# Reading a Basic, Greasy Surface: A Nanobody Case Study

The site examined here poses a mixed chemical problem. Positively charged arginine and lysine side chains sit beside exposed aliphatic and aromatic ones, so a binder must satisfy charge and cover greasy surface at once. The target is a DUF4224 domain-containing protein from Gammaproteobacteria, and the binder is a nanobody. Every structure and every outcome below comes from a structure prediction model; no assay has tested any of them.

Target sequence: MANSSVLSCEELRTITGYQRAADIERCLVEQGVTVFRGRLGPWTTLDLINKAGGLTPQAQNDNVYDPDTIL

Starting nanobody: QVQLQESGGGLVQAGGSLRLSCAASGSIFTLVEADWDRQAPGKQRELVATIDSSGSTYYADSVKGRFTISRDNAKNTVYLQMNSLKPEDTAVYYCNAYVLLSEDYVEDYWGQGTQVTVSS

The predicted pose of the binder on its target:
Amino acid sequence: MANSSVLSCEELRTITGYQRAADIERCLVEQGVTVFRGRLGPWTTLDLINKAGGLTPQAQNDNVYDPDTIL
Amino acid sequence: QVQLQESGGGLVQAGGSLRLSCAASGSIFTLVEADWDRQAPGKQRELVATIDSSGSTYYADSVKGRFTISRDNAKNTVYLQMNSLKPEDTAVYYCNAYVLLSEDYVEDYWGQGTQVTVSS
């Protein structure tokens, strides 16, 4: 069960909807999630996301969480 | 708290193959990302290959198609399979690992290096 809490850059692309490393990093940082810079892109952990109160996928103009939208 | 031990270097003729290993050991840790770097005499250290926690990889153009990085998470070991070796691959190869030691504490560790020498 190694690495079960680590979210790689590739997994963060899926979770956030962003493709570029800088956009992924900005998405996490703007929502209070601690992010680390790896050589293949930013990464974090599920524990750090939960500590920040969750993570809203791909930012939109209104930045409003819609509970009926699942990404 | 974490130690990296490289092995598998040596002398090989051009066209030959070597497999480098980098074993991580120590107290409780998660191996997040690992790299192989190399440094030839008088040259700057360069990144050769990277593998992350999901198994995604990157290779320098000079080694693409010839080298393969892999990892065995059960053994906390990273490998570099080097095929079709050329004299310009001669260098000291270093393992570097980024390790999660606690909830939000990350450190990087380096091995001492292993010499690879490719004769013509």
């Amino acid at each position: 069960m190694a690495n079960s809490s680590v979210l790689s850059c590739e997994e963060l692309r899926t979770i956030t909807g962003y493709q570029r490393a800088a956009d992924i990093e900005r998405c996490l940082v703007e929502q209070g999630v601690t992010v680390f810079r790896g050589r293949l892109g930013p990464w974090t952990t599920l524990d750090l996301i939960n500590k920040a109160g969750g993570l809203t996928p791909q930012a939109q103009n209104d930045n409003v969480y819609d509970p009926d939208t699942i990404l | 708290q974490v130690q990296l031990q490289e092995s598998g270097g040596g002398l090989v003729q051009a066209g030959g193959s070597l497999r480098l290993s980098c074993a991580a050991s120590g107290s409780i840790f998660t191996l997040v990302e690992a790299d192989w770097d190399r440094q030839a005499p008088g040259k700057q250290r360069e990144l050769v290959a990277t593998i992350d926690s999901s198994g995604s990889t990157y290779y320098a153009d000079s080694v693409k198609g010839r080298f393969t990085i892999s990892r065995d998470n059960a053994k906390n070991t990273v490998y570099l399979q080097m095929n079709s070796l050329k004299p310009e691959d001669t260098a000291v190869y270093y393992c570097n690992a980024y390790v999660l030691l606690s909830e939000d504490y990350v450190e990087d560790y380096w091995g001492q290096g292993t010499q690879v020498t490719v004769s013509s």

Residues are numbered sequentially along each chain, not by an antibody scheme. In the starting model, binder residue V32 covers the target's V6 and W43, while T50 and D52 reach L40. Binder E33 and D35 engage the target's R39, D35 through a salt bridge. Binder S54 hydrogen-bonds to S8, E103 pairs with K51, and V106 rests against F36 and W43. This is the first working design, and each variant is compared with the working design of its moment.

## 1. T50I

The first variant swaps CDR2 residue T50 for isoleucine, and its predicted affinity is about level with that of the working design, which stays as it was. T50 touches the target's R39 and L40, and I50 touches the same pair. Binder E33 gains a hydrogen bond to the backbone of L40, while framework L47 loses R39. These small changes may roughly cancel.

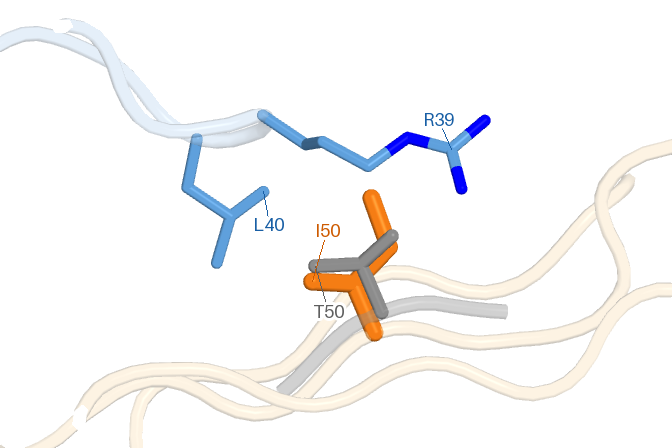
Close-up of T50I, with the old side chain gray, the new one orange, and the target's R39 and L40 blue. Here and below, any dashes link polar atoms that lie close in one sampled model; the discussion ignores those that don't recur across predictions.

## 2. S54P

Here CDR2 residue S54 becomes proline. The variant underperforms the working design in silico and is set aside. S54 hydrogen-bonds to the target's S8; proline's side chain has no polar group to replace that bond, a likely part of the loss. The model finds no reliable placement for the variant, so its new contacts cannot be read.

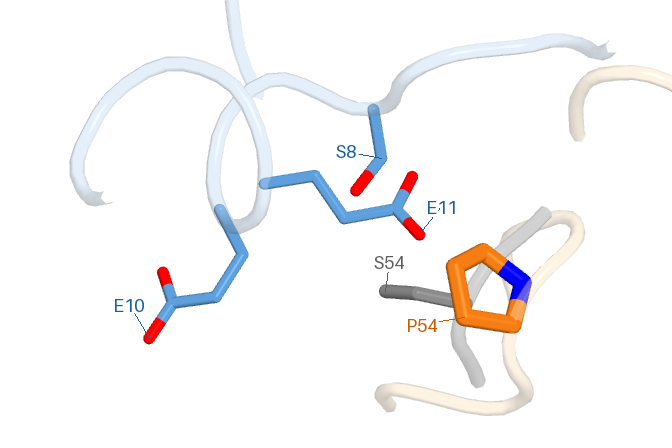
Close-up of S54P, with the target's S8, E10 and E11.

## 3. E33W

The swap puts tryptophan at E33 in CDR1. Predicted affinity decreases, and E33 is kept. In the working design this glutamate lies against the target's G38 and R39 and hydrogen-bonds to the backbone of R39. Tryptophan is bulky and carries no negative charge, so it probably suits this basic stretch less well, though the variant's own pose is too uncertain to confirm that.

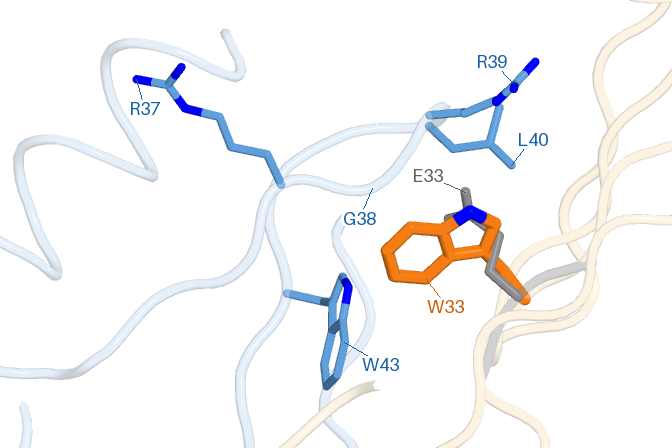
Close-up of E33W, the variant laid onto the earlier design's pose, with the target's R37, G38, R39, L40 and W43.

## 4. L100D

CDR3 residue L100 is changed to aspartate, and the variant underperforms in silico; the working design is unchanged. L100 only grazes the target's V6, W43 and T45. A charged side chain is presumably a poor neighbor for V6 and W43, but with no trustworthy pose this remains an inference.

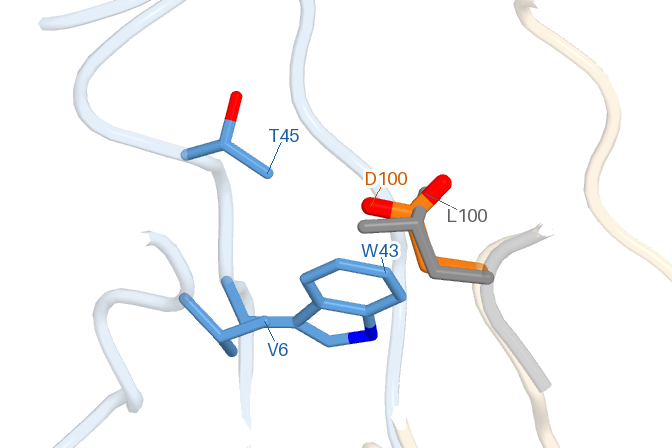
Close-up of L100D, the variant laid onto the earlier design's pose, with the target's V6, W43 and T45.

## 5. L100H

The same leucine now becomes histidine. Again predicted affinity decreases, and L100 remains. Histidine is aromatic but more polar than leucine, which may count against it beside V6 and W43 of the target. The model does not place this variant with confidence either, so the contacts leave the result partly unexplained.

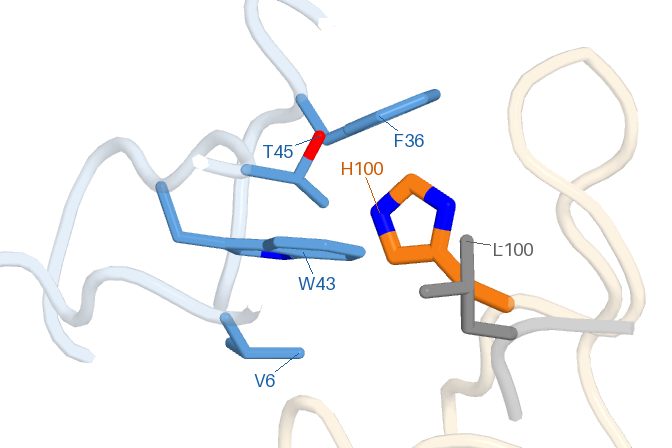
Close-up of L100H, the variant laid onto the earlier design's pose, with the target's V6, F36, W43 and T45.

## 6. D104F

With phenylalanine in place of D104 in CDR3, the variant performs on a par with the working design, which is retained. D104 rests against the target's L48; F104 merely brushes R37. The whole binding pose shifts as well, so the similar outcome says little about phenylalanine in the original arrangement.

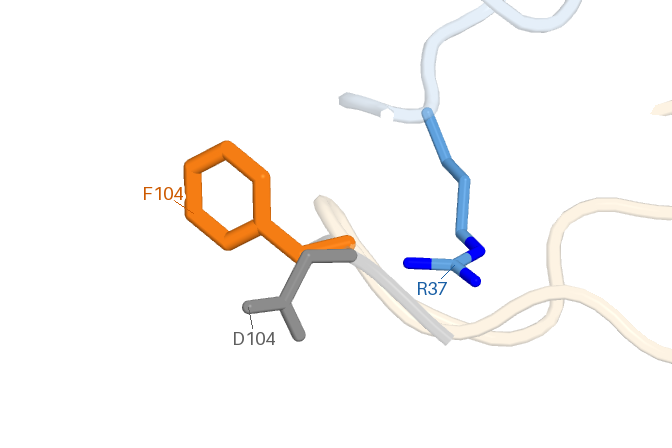
Close-up of D104F, the old binder laid onto the new pose, with the target's R37.

## 7. V32A

This swap trims CDR1 residue V32 to alanine. In silico it neither outperforms nor underperforms the working design, so valine stays. A32 still meets the target's V6 and W43. Elsewhere, binder T30 hydrogen-bonds to N3, Y98 reaches W43 and L100 reaches V6, but E103 loses its salt bridge with K51. The gains may offset the loss.

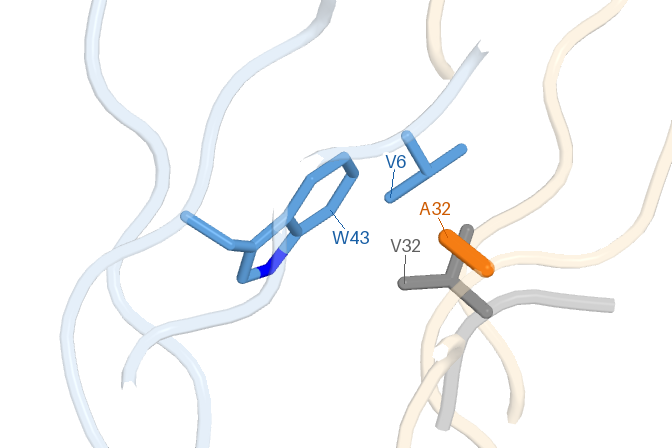
Close-up of V32A, with the target's V6 and W43.

## 8. L100W

L100 is replaced once more, this time by tryptophan. The variant underperforms the working design, which keeps its leucine. Tryptophan is nonpolar enough for V6 and W43 of the target but much larger than leucine, and size may be the difficulty. The prediction offers no dependable pose to test the idea.

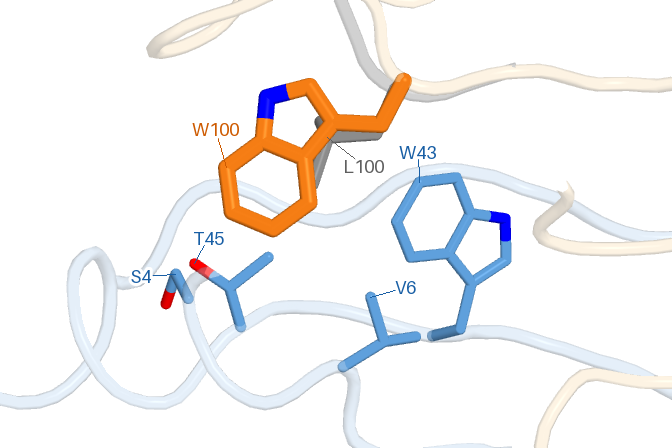
Close-up of L100W, with the target's S4, V6, W43 and T45.

## 9. Y58D

At the CDR2 residue Y58, aspartate replaces tyrosine. Predicted affinity decreases, and the swap is not kept. Y58 has only a marginal contact with the target's L40. Aspartate is smaller and charged, so it likely offers that leucine less, but so slight a contact hardly accounts for the drop, and the variant's pose is unclear.

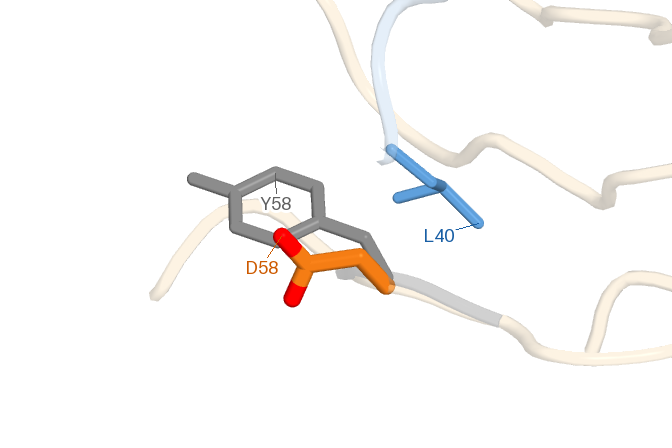
Close-up of Y58D, the variant laid onto the earlier design's pose, with the target's L40.

## 10. D104E

D104 returns, now lengthened to glutamate. The variant comes out about even with the working design, which does not change. E104 keeps the contact with the target's L48 and adds a salt bridge with K51. Since binder E103 already pairs with K51 in the working design, a second acid there may be largely redundant.

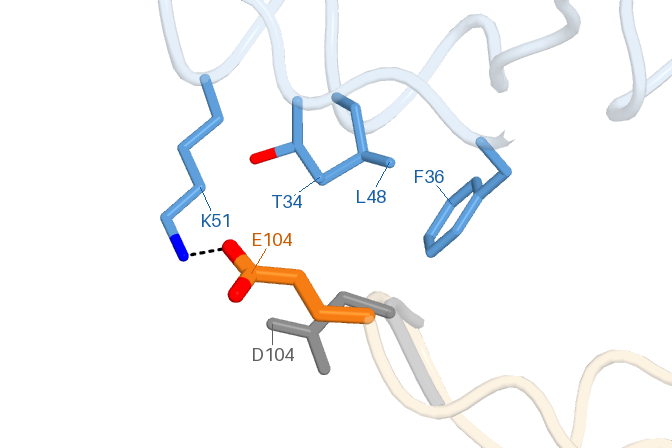
Close-up of D104E, with the target's T34, F36, L48 and K51.

## 11. Y98E

The swap turns CDR3 residue Y98 into glutamate, with no clear change in predicted affinity; tyrosine stays. Y98 has no steady contact with the target at this stage, whereas E98 hydrogen-bonds to W43. The contacts do not show why this added bond brings no predicted benefit.

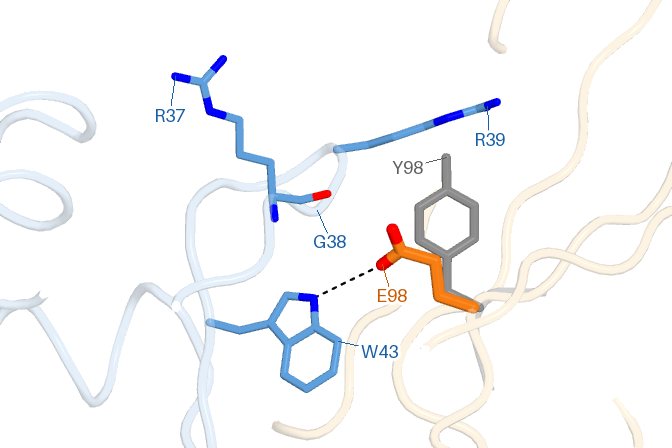
Close-up of Y98E, with the target's R37, G38, R39 and W43.

## 12. S53L

CDR2 residue S53 becomes leucine, and the variant underperforms in silico, leaving the working design as it was. S53 is small and sits against the target's V6. Leucine is a greasy match for valine, so its bulk is the likelier problem, although no confident pose emerges to show where it goes.

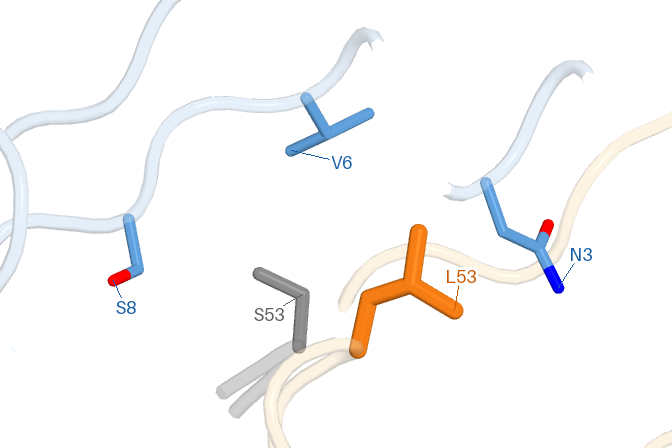
Close-up of S53L, with the target's N3, V6 and S8.

## 13. D35W

In CDR1, D35 gives way to tryptophan. This variant outperforms the working design in silico and replaces it, so W35 is carried forward. D35 forms a salt bridge with the target's R39; W35 gives up that bridge but still lies against R39. Binder E33 and L47 lose their packing on the same arginine. The broad aromatic surface of tryptophan may more than repay the lost charge pair.

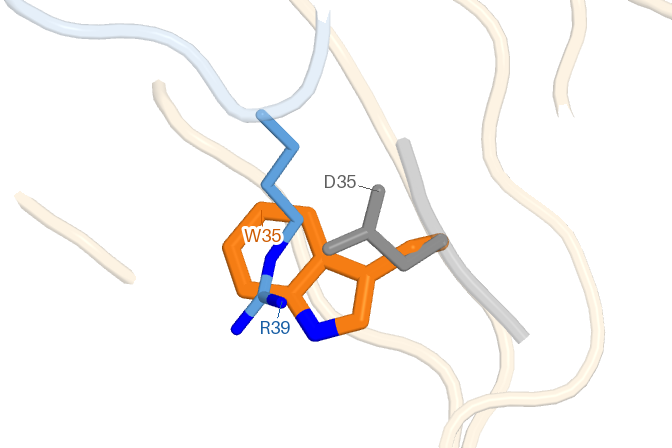
Close-up of D35W, with the target's R39.

## 14. T50I

T50I is tried again, now beside W35. Predicted affinity increases, and the working design takes on I50 along with W35. As before, isoleucine touches the same target residues as threonine, R39 and L40. This time binder E33 and Y98 also come to rest against R39. The extra nonpolar surface may count for more next to tryptophan than it did next to aspartate.

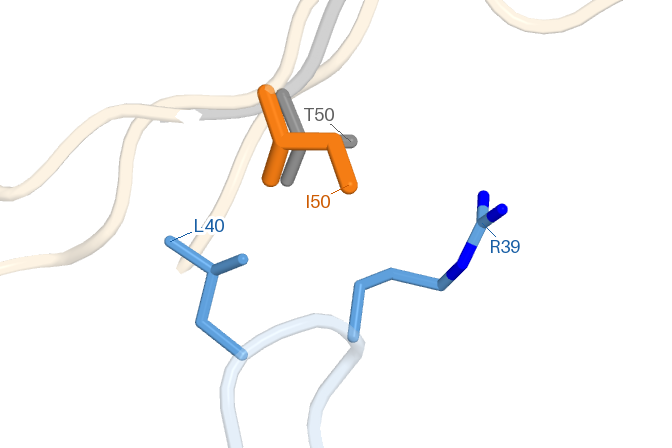
Close-up of T50I beside W35, with the target's R39 and L40.

## 15. T30L

Next, CDR1 residue T30 is swapped for leucine. The variant underperforms by a large margin, and T30 is kept. Threonine barely meets the target's S4 and V6, while L30 makes fuller contact with V6. The cost appears elsewhere: binder S54 loses its hydrogen bond to S8, Y98 loses R39, and E103 leaves K51 for the neighborhood of D47, where like charges likely repel. Binder D104 takes over the salt bridge with K51.

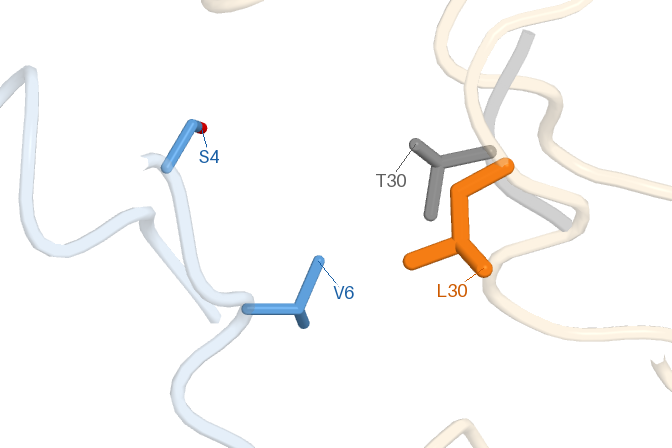
Close-up of T30L, with the target's S4 and V6.

## 16. Y98Q

Glutamine now replaces Y98. The variant outperforms the working design, and Q98 joins W35 and I50. Y98 lies against the target's G38 and R39; Q98 instead hydrogen-bonds to the backbone of R37 and to W43, and also packs on W43. Binder L100 gains contact with W43 too. A neutral polar side chain that can hydrogen-bond at both places probably suits this spot.

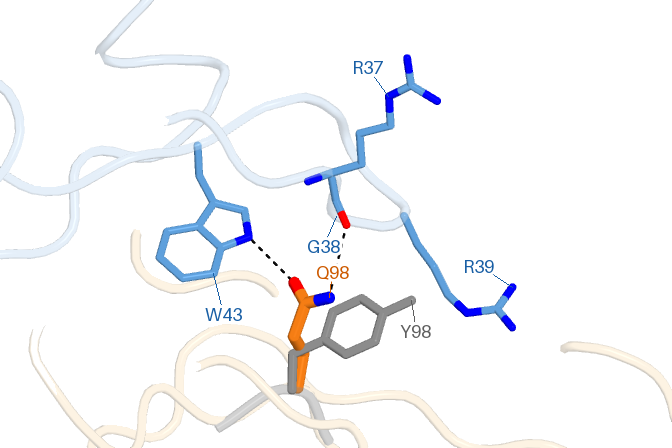
Close-up of Y98Q, with the target's R37, G38, R39 and W43.

## 17. V32L

V32 is enlarged to leucine, and predicted affinity decreases sharply; valine remains. V32 covers the target's V6 and W43. Leucine is equally greasy but larger, so a limit on size is a reasonable inference, though the model gives no reliable pose to support it.

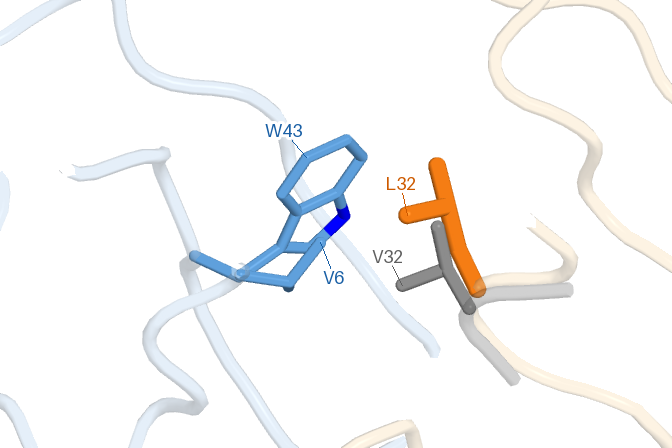
Close-up of V32L, with the target's V6 and W43.

## 18. W35D

This variant restores aspartate at position 35, with I50 and Q98 in place. It underperforms in silico, and W35 stays. D35 recovers its salt bridge with the target's R39, yet predicted affinity falls, again suggesting that tryptophan's larger aromatic surface is worth more here than the charge pair.

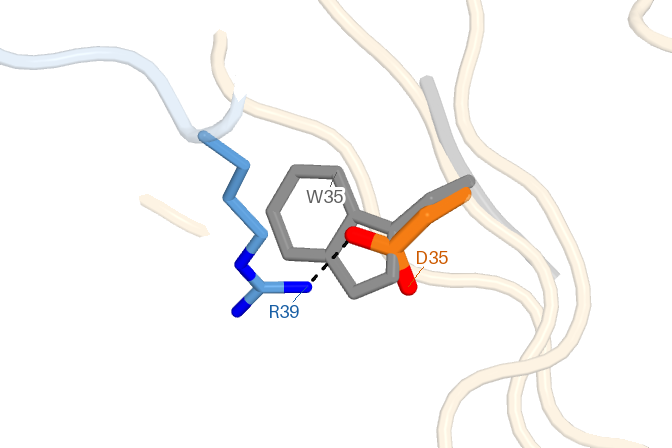
Close-up of W35D, with the target's R39.

## What this target wants from a binder

The overall best is the working design carrying D35W, T50I and Y98Q. It outperforms the starting nanobody by a large margin in silico, and its interface is predicted with moderate confidence.

Final nanobody: QVQLQESGGGLVQAGGSLRLSCAASGSIFTLVEAWWDRQAPGKQRELVAIIDSSGSTYYADSVKGRFTISRDNAKNTVYLQMNSLKPEDTAVYYCNAQVLLSEDYVEDYWGQGTQVTVSS

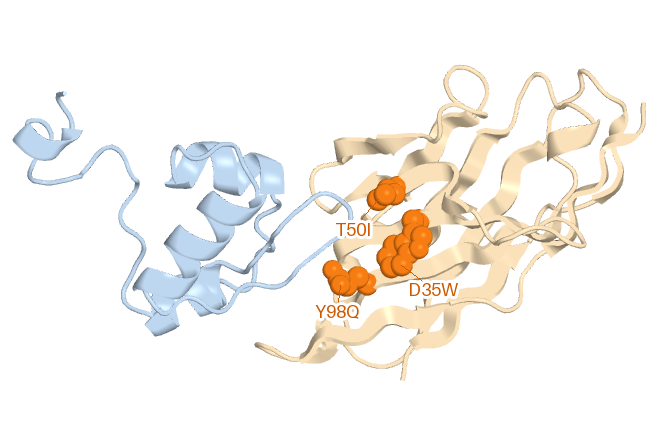
The whole final complex, target pale blue and binder pale orange, with the side chains that differ from the start as orange spheres.

The predictions favor a broad aromatic at position 35 against the target's R39: tryptophan beats aspartate in both backgrounds tried. Beside it, isoleucine at 50 serves R39 and L40, but its predicted benefit appears only once W35 is present. At 98, glutamine is favored for its hydrogen bonds to R37 and W43; glutamate was neutral, though in an earlier background, so the two are not directly compared.

Around V6 and W43, modest size seems to matter. Position 32 accepts valine or alanine but not leucine, position 53 prefers serine to leucine, and position 100 prefers leucine to aspartate, histidine or tryptophan. Keeping E33 near R39 and S54 near S8 is also favored over the single replacement tried at each. An acid at 103 can pair with K51, though no swap tests it directly, and position 104 looks tolerant. The main things to avoid are added bulk near V6 and the assumption that a salt bridge to R39 must be the best answer to its charge.